Sequence changes in a minibinder for a RimI-like acetylase

The starting design was an 87-residue minibinder, modelled with one of its β-strands lying along a strand of its target, a ribosomal protein S18 acetylase RimI-like enzyme from Actinomycetes. All structures and binding changes described here were computed, with nothing measured.

Target: MLWRAAWLDGHTGHVPDELMKARGPEHFSVHAEKFVGSTIVATDDDELLGLVVLAEDTGEVVQLAVDRAARGFGVGGALLRCAEERLSGRHRKAHLAVVPGNTRARRFYEFHGWRDEGPTVYRAPSTAGPIEVPVHRYTQVLG

Starting design: MEEIGEIEVRLSPGGPPVPIPYRRTRRREIVFEAPPESPRILRNLRIYRDRRGRPFMVLELPRSWSEEELERSYEVAREILREVRRN

Predicted complex (target, then binder):
Amino acid sequence: MLWRAAWLDGHTGHVPDELMKARGPEHFSVHAEKFVGSTIVATDDDELLGLVVLAEDTGEVVQLAVDRAARGFGVGGALLRCAEERLSGRHRKAHLAVVPGNTRARRFYEFHGWRDEGPTVYRAPSTAGPIEVPVHRYTQVLG
Amino acid sequence: MEEIGEIEVRLSPGGPPVPIPYRRTRRREIVFEAPPESPRILRNLRIYRDRRGRPFMVLELPRSWSEEELERSYEVAREILREVRRN
């Protein structure tokens, strides 16, 4: 199944199920299937290597996921840099939320210069209505 | 500054190759200098090399794209990636 077809079926910018399953617990997703935002994808021919979802109006990196087989080769960093550049047009600072136990994601963002602002509560939309999720807030000065 | 160059890309099926200017940045990315009349994909495309030197593409997908726009734009992006691999 081509990832483009899955993206068109969603037409909401949410992470394709195949990539979410391959991610494991390393990345937090607070938006099931209805989130509306900009998507940036990393690909090699028809192979989806990873993606990042942005809420451009708020400056949030909503989701970043890299296929397990593509990790360790700079794909995540490339996606994150593109996200920061895209958000810098409207925002001086980007932010994101990471579940505390996702240590791989936290190390990844810290390696790329994002600052851990500490624990907070993230109000996430879900199919059953908004839920409160304990997270760490991370920020990056843009530009 | 970065290296400046051109690649020739077929922007439509059956159409002629068109020279597309680009910049190669110090961060190992290729950024296209697309005139306003160029396909929107050129403004939404960057090409990176992974740590092994293998190129991959990063595409920004506007929510406004129809299925036809996505598929057509993706084919242009794949052609660009193939041309980058030759160099």
């Amino acid at each position: 199944m081509l990832w483009r077809a899955a993206w068109l079926d969603g037409h909401t910018g949410h992470v394709p199920d195949e990539l979410m399953k391959a991610r494991g617990p390393e990345h937090f997703s607070v938006h099931a299937e209805k989130f509306v935002g900009s998507t940036i994808v990393a690909t090699d021919d028809d192979e989806l290597l990873g993606l990042v979802v942005l809420a451009e109006d708020t400056g949030e990196v909503v989701q970043l996921a890299v296929d397990r087989a593509a990790r360790g080769f700079g794909v995540g960093g490339a996606l994150l840099r593109c996200a920061e550049e895209r958000l810098s047009g409207r925002h001086r600072k980007a932010h994101l939320a990471v579940v505390p136990g996702n240590t791989r994601a936290r190390r990844f963002y810290e390696f790329h210069g994002w600052r851990d602002e500490g624990p907070t509560v993230y109000r996430a939309p879900s199919t059953a209505g908004p839920i409160e999720v304990p997270v760490h807030r991370y920020t990056q000065v843009l530009g | 500054m970065e290296e400046i160059g051109e690649i020739e890309v077929r922007l439509s099926p059956g159409g002629p190759p068109v020279p597309i200017p680009y910049r190669r940045t110090r961060r190992r990315e290729i950024v296209f200098e697309a005139p306003p009349e160029s396909p929107r994909i050129l403004r939404n495309l960057r090409i990176y090399r992974d740590r092994r030197g293998r190129p991959f593409m990063v595409l920004e997908l506007p929510r406004s794209w129809s299925e036809e726009e996505l598929e057509r734009s993706y084919e242009v992006a794949r052609e660009i990636l193939r041309e980058v691999r030759r160099n």

Binder Met57, Leu59 and Leu61 made backbone hydrogen bonds to target Thr43, Val41 and Thr39. On one side of this pairing, binder Tyr48, Phe56 and Val58 covered a nonpolar target patch that included Ala42, Ala78 and Cys82, while the loop at binder positions 50 to 52 met target Phe73. On the other, the binder's second helix lay against the target's N-terminal helix and reached its Asp44 and Asp45. Each mutant was compared with the parent sequence, the best design up to that point, and all swaps were in the binder.

Mutant 1. L61A was predicted to be deleterious. Leu61 had touched target Trp3, Trp7 and Val41 and hydrogen-bonded through its backbone to Thr39. Alanine held none of these contacts, probably because a methyl group was too short to fill the space and steady the strand's end.

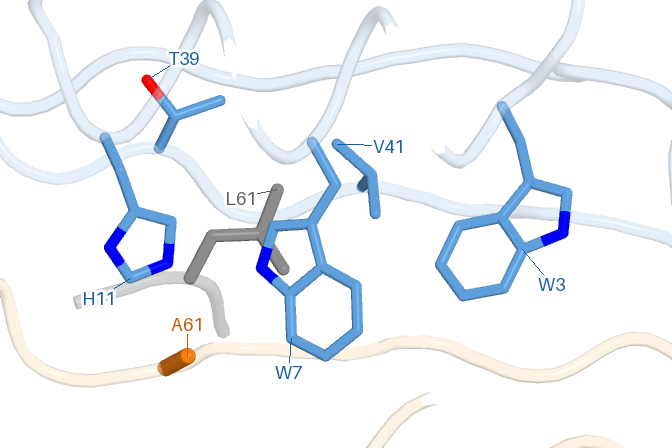
L61A near target Trp3, Trp7 and Val41, with the old side chain gray, the new one orange and target residues blue. Each close-up shows one of several predicted models, with close polar atoms joined by dashes; some don't hold up in repeat predictions, and the text doesn't count them.

Mutant 2. With F56L+L59M+E60D+R63I, predicted affinity was lower. Met59 and Asp60 preserved their predecessors' main contacts, and Ile63 moved from target Val36 and Gly37 to His11. Leu56 still reached target Leu49 but gave up Ala42, Val75 and Ala78. That thinner coverage was a plausible cause, though the swap was not tested alone.

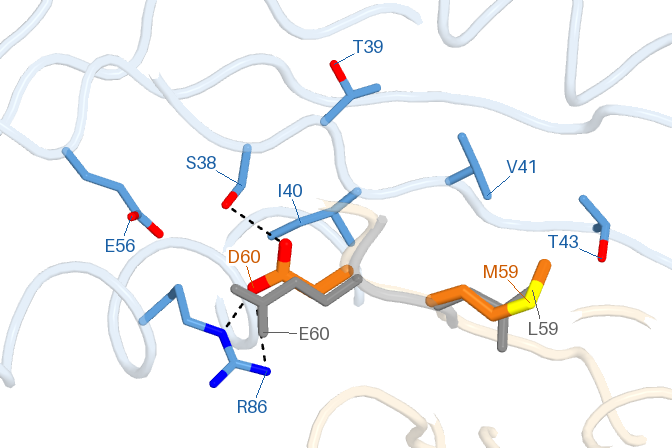
E60D and L59M beside target Ile40, Val41 and Arg86.

Mutant 3. R85F ranked far worse. Arg85 had formed salt bridges with target Asp44 and Asp45, and with phenylalanine there the binder could not be placed reliably. An uncharged ring cannot pair with carboxylates, which suggested that this acidic spot needed a positive partner.

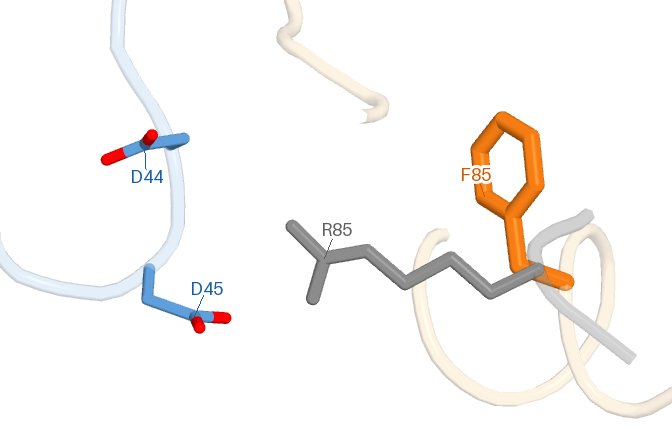
R85F with target Asp44 and Asp45.

Mutant 4. The modelled interaction got weaker with L70E. Leu70 had rested against target Arg4, Trp7 and Leu8, whereas glutamate found no lasting partner, and the salt bridge from binder Glu71 to target Arg4 disappeared too. A carboxylate was presumably a poor match for the tryptophan and leucine.

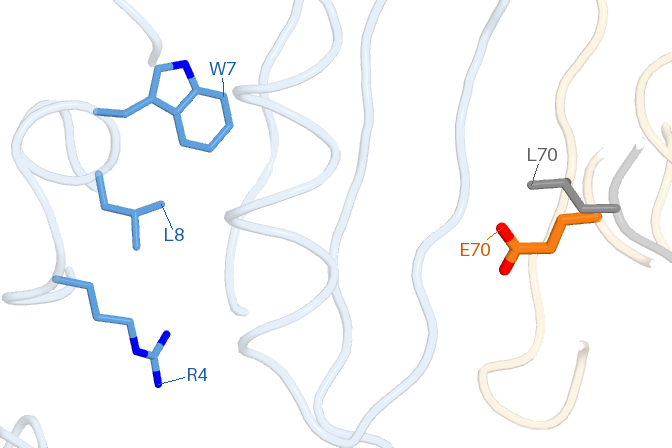
L70E next to target Arg4, Trp7 and Leu8.

Mutant 5. D50F+R51F+L61W was predicted to be very harmful. The binder loop let go of target Phe73: Phe50 shifted to Gly74, and Phe51 lost Arg51's hydrogen bonds to the backbone of Gly72 and Phe73. Trp61 kept target Trp7 and Thr39 but traded Trp3 and Val41 for Arg4. Either the released loop or the bulkier strand residue could have been responsible.

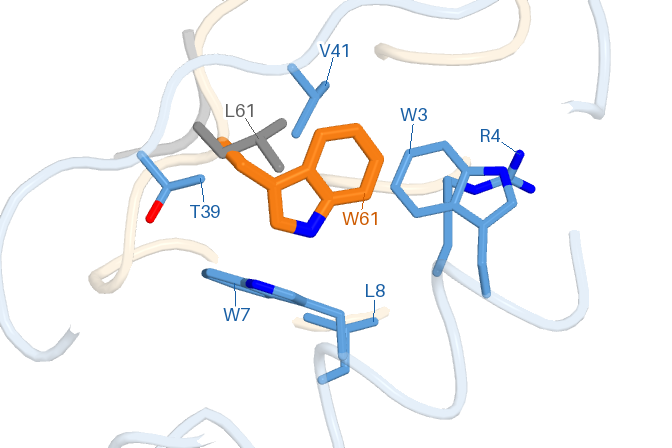
L61W among target Trp3, Arg4, Trp7 and Val41.

Mutant 6. Predicted affinity was much lower for Y48D+P62V+L70M+Y74N, and its binding position was uncertain. In the parent sequence, Tyr48 had covered target Ala78 and Cys82, while Pro62, Leu70 and Tyr74 had faced the target's N-terminal helix. Replacing both aromatic rings with small polar groups may have undermined both sides of the interface.

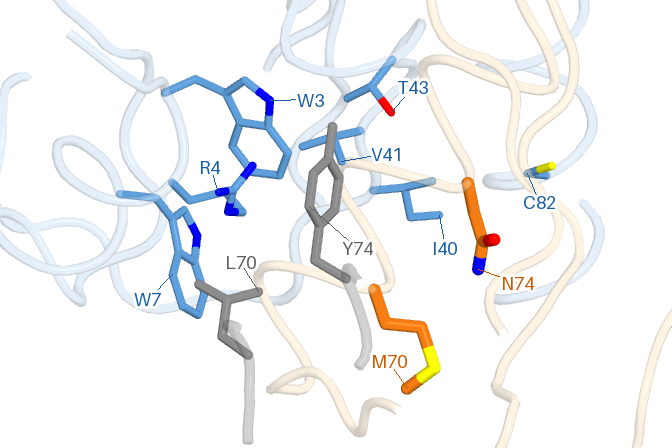
Y74N and L70M laid onto the earlier design's pose, near target Trp3, Arg4 and Trp7.

Mutant 7. R27D+Y48F+R85K ranked better and became the parent sequence. Arg27 had sat beside target Arg81, positive against positive. Asp27 made a salt bridge there, and binder Glu29 joined in. Phe48 retained target Ala78 and Cys82, and Lys85 still paired with Asp44, though not Asp45. Relief of the repulsion was the likeliest benefit, but no mutant separated these swaps.

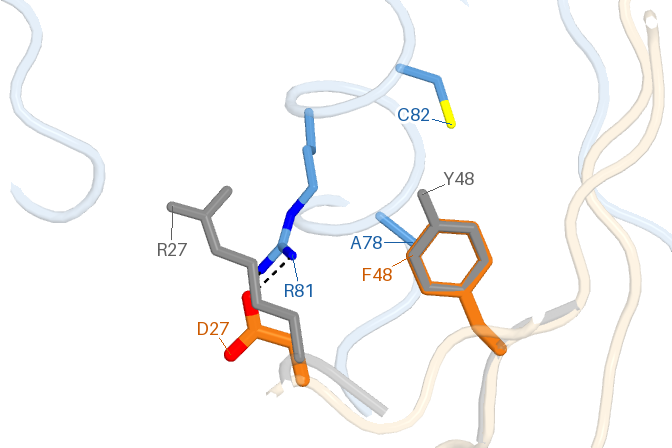
Y48F and R27D by target Ala78, Arg81 and Cys82.

Mutant 8. L70K was predicted to be beneficial and was carried forward. Lysine gave up leucine's contacts with target Arg4 and Trp7, but stayed against Leu8 and hydrogen-bonded to its backbone. Binder Leu61 and Tyr74 meanwhile left target Trp3. Lysine probably suited the site because its long stem offers nonpolar contact while its tip donates a hydrogen bond, which neither leucine's nor glutamate's side chain can do.

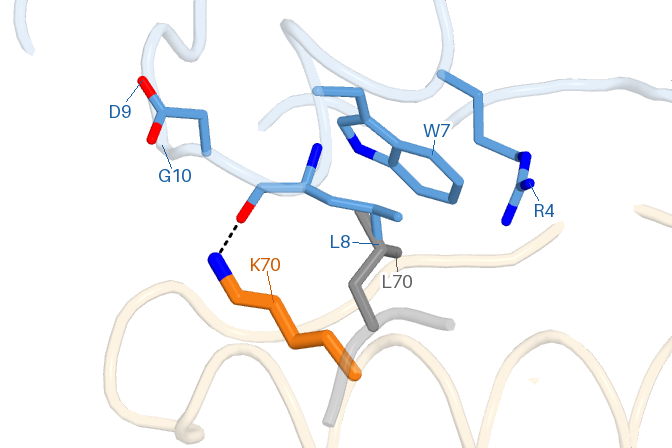
L70K beside target Trp7, Leu8 and Asp9.

Mutant 9. L59M+L61M+R63K+K70V made the modelled interaction much weaker. Met59 exchanged target Trp7 for Thr43, Met61 stayed by Trp7, and Lys63 reached His11. Val70 touched target Trp3 and Trp7 but lost the hydrogen bond to Leu8. That loss may have contributed, although with so much new contact the size of the drop was hard to explain.

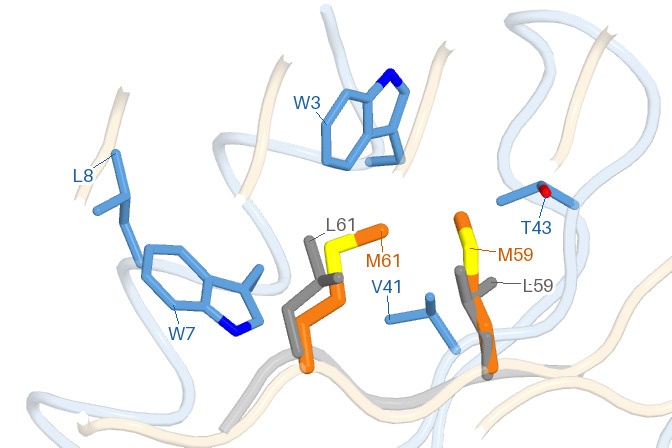
L59M and L61M near target Trp7, Val41 and Thr43.

Mutant 10. F48L+R52Q+F56L+E67D was predicted to be strongly deleterious. No dependable complex emerged. Arg52 had touched target Phe73, and Glu67 had been near Asp9. Phe48 and Phe56 had together covered the patch around target Ala78, and leucines may have been too small to do so. F56L had now appeared twice in poorer mutants, though never alone.

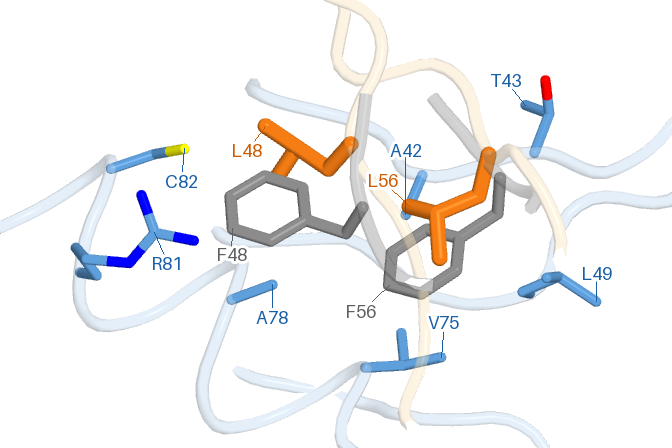
F56L and F48L with target Ala42, Leu49, Val75, Ala78 and Cys82.

Mutant 11. E29M+R52K+E67K+K70E ranked worse. Lys52 stayed on target Phe73, and Lys67 touched Leu8 where Glu67 had faced the like-charged Asp9. However, Met29 could only lean against target Arg81, and Glu70 touched Leu8 without bonding to its backbone. The missing salt bridge and hydrogen bond probably outweighed any electrostatic relief.

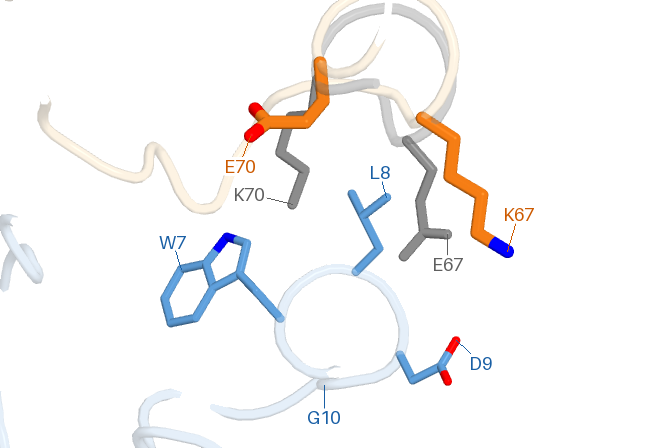
K70E and E67K near target Leu8 and Asp9.

Mutant 12. For E29N+R54P+K70S, predicted affinity was far lower. Asn29 lost the salt bridge to target Arg81, and the short Ser70 no longer reached Leu8. Position 54 had no stable target contact before or after, yet nearby binder Arg51 came away from target Gly72 and Phe73. Proline may have reshaped the adjoining loop.

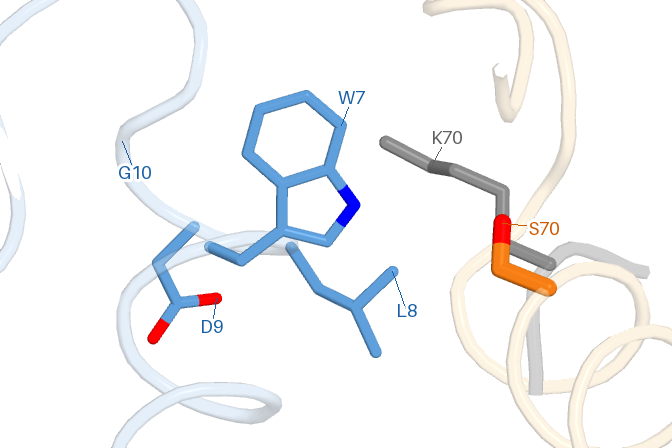
K70S with target Trp7, Leu8 and Asp9.

Mutant 13. E2P+I41L+E60V+R63S was predicted to be helpful, making it the new parent sequence. Binder positions 2 and 41 stayed clear of the target. Glu60 had bonded to target Ser38 and Arg86 but lay near the like-charged Glu56; Val60, a good strand former, instead nestled against Ile40 and Arg86. Ser63 hydrogen-bonded to target Gly37, which Arg63 had only grazed, and binder Leu61 regained its backbone bond to Thr39. Longer strand pairing may have compensated for binder Leu59 and Leu61 leaving target Trp7.

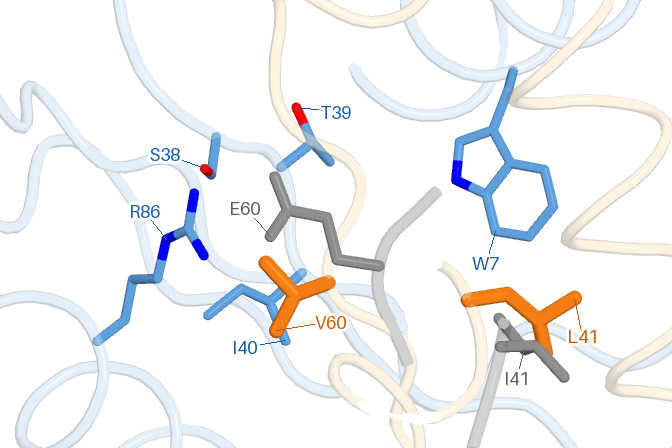
E60V and I41L, shown with target Ser38, Ile40 and Arg86.

Mutant 14. The modelled interaction weakened with R46H+S63G+E83A+V84L. His46 touched target Cys82 but lacked Arg46's salt bridge to Glu85. Gly63 kept the backbone pairing with target Gly37 without serine's additional hydrogen bond. Binder positions 83 and 84 remained out of contact, so the lost polar bonds were the more likely cause.

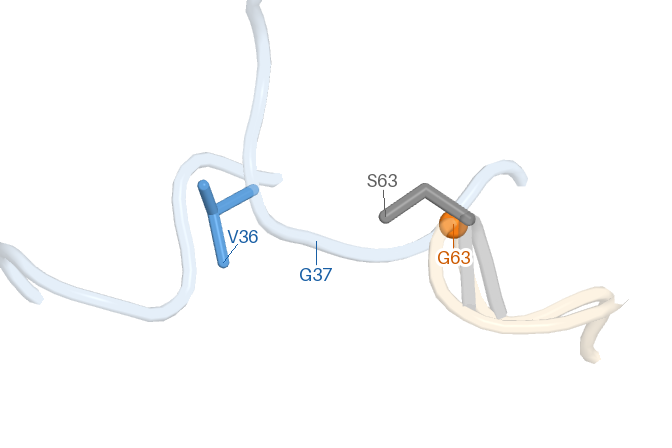
S63G beside target Val36 and Gly37.

Mutant 15. L61W+E67L+E71F+L81F ranked much worse. Trp61 added contacts with target Phe28, Ser29 and Val41, but Leu67 and Phe71 abandoned the glutamates' bonds to target Arg4 and Met1. Phe81 pressed against target Asp44 and Asp45, and binder Ser63 lost its hydrogen bonds to Gly37. Added nonpolar bulk apparently could not replace well-matched polar contacts.

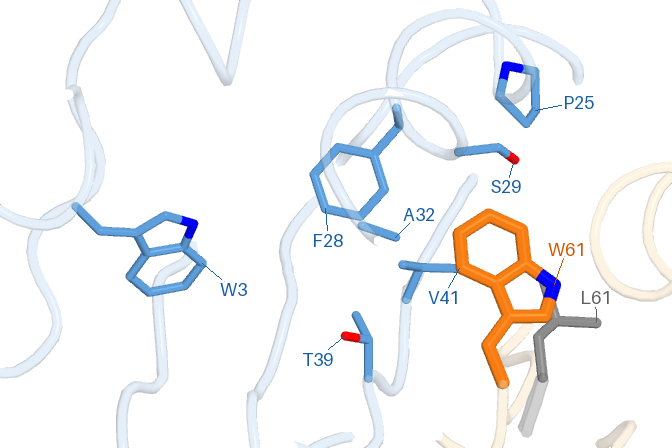
L61W near target Phe28, Ser29, Thr39 and Val41.

Mutant 16. E29V+F56E+L61M+E68K was predicted to be severely harmful, and the binder had no reliable placement. Glu68 had been out of contact and Leu61 had bound only through its backbone. Val29, however, could not pair with target Arg81, and Glu56 put a charge where phenylalanine had met target Ala42, Leu49, Val75 and Ala78. Burying that charge would probably be costly.

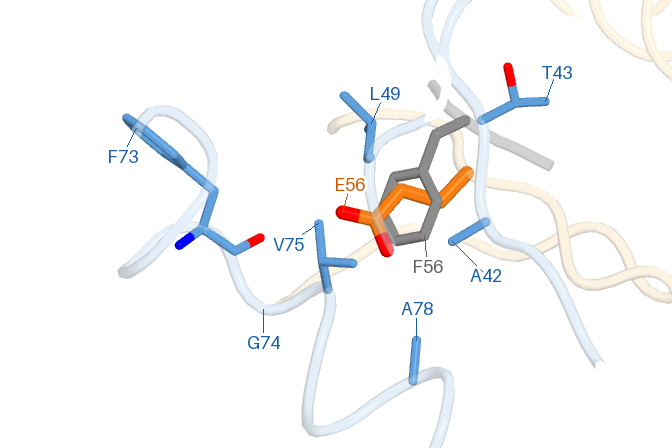
F56E with target Ala42, Leu49, Val75 and Ala78.

The best design overall was mutant 13, which carried E2P+R27D+I41L+Y48F+E60V+R63S+L70K+R85K. It ranked far better than the start, with a confidently predicted interface.

Final design: MPEIGEIEVRLSPGGPPVPIPYRRTRDREIVFEAPPESPRLLRNLRIFRDRRGRPFMVLVLPSSWSEEEKERSYEVAREILREVKRN

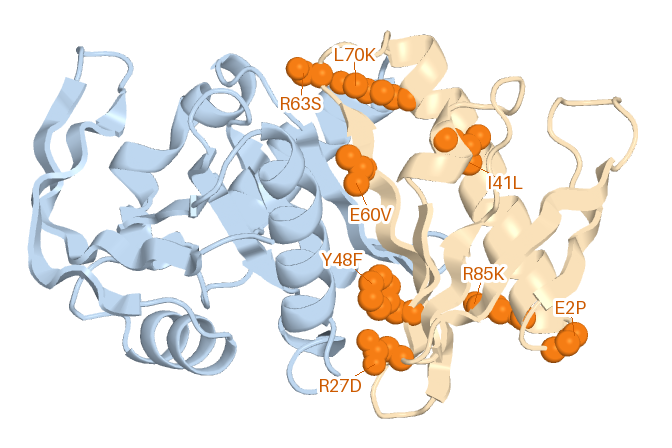
The final complex, with the target pale blue, the binder pale orange and side chains that differ from the start as orange spheres.

For this target, the predictions favor a binder strand at positions 57 to 63 that pairs with the target from Thr43 back to Gly37, with valine at 60, leucine at 61 and serine at 63. Beside it, they favor aromatic rings at binder positions 48 and 56 over the nonpolar patch, and a loop at 50 to 52 that holds target Phe73. Around the edges they favor complementary charges: acidic residues at 27 and 29 for target Arg81, arginine at 46 for Glu85, glutamate at 67 for Arg4, and basic residues at 78, 82 and 85 for Asp44 to Asp46. Lysine was preferred at 70, although its contact with target Leu8 did not persist in the final model.

The predictions disfavor alanine at binder position 61, glutamate at 70 and phenylalanine at 85, each tested alone. Less certainly, since these swaps came in groups, they argue against smaller or charged residues at 48 and 56, tryptophan at 61, removing the charge at 29, and disturbing the loop that meets target Phe73.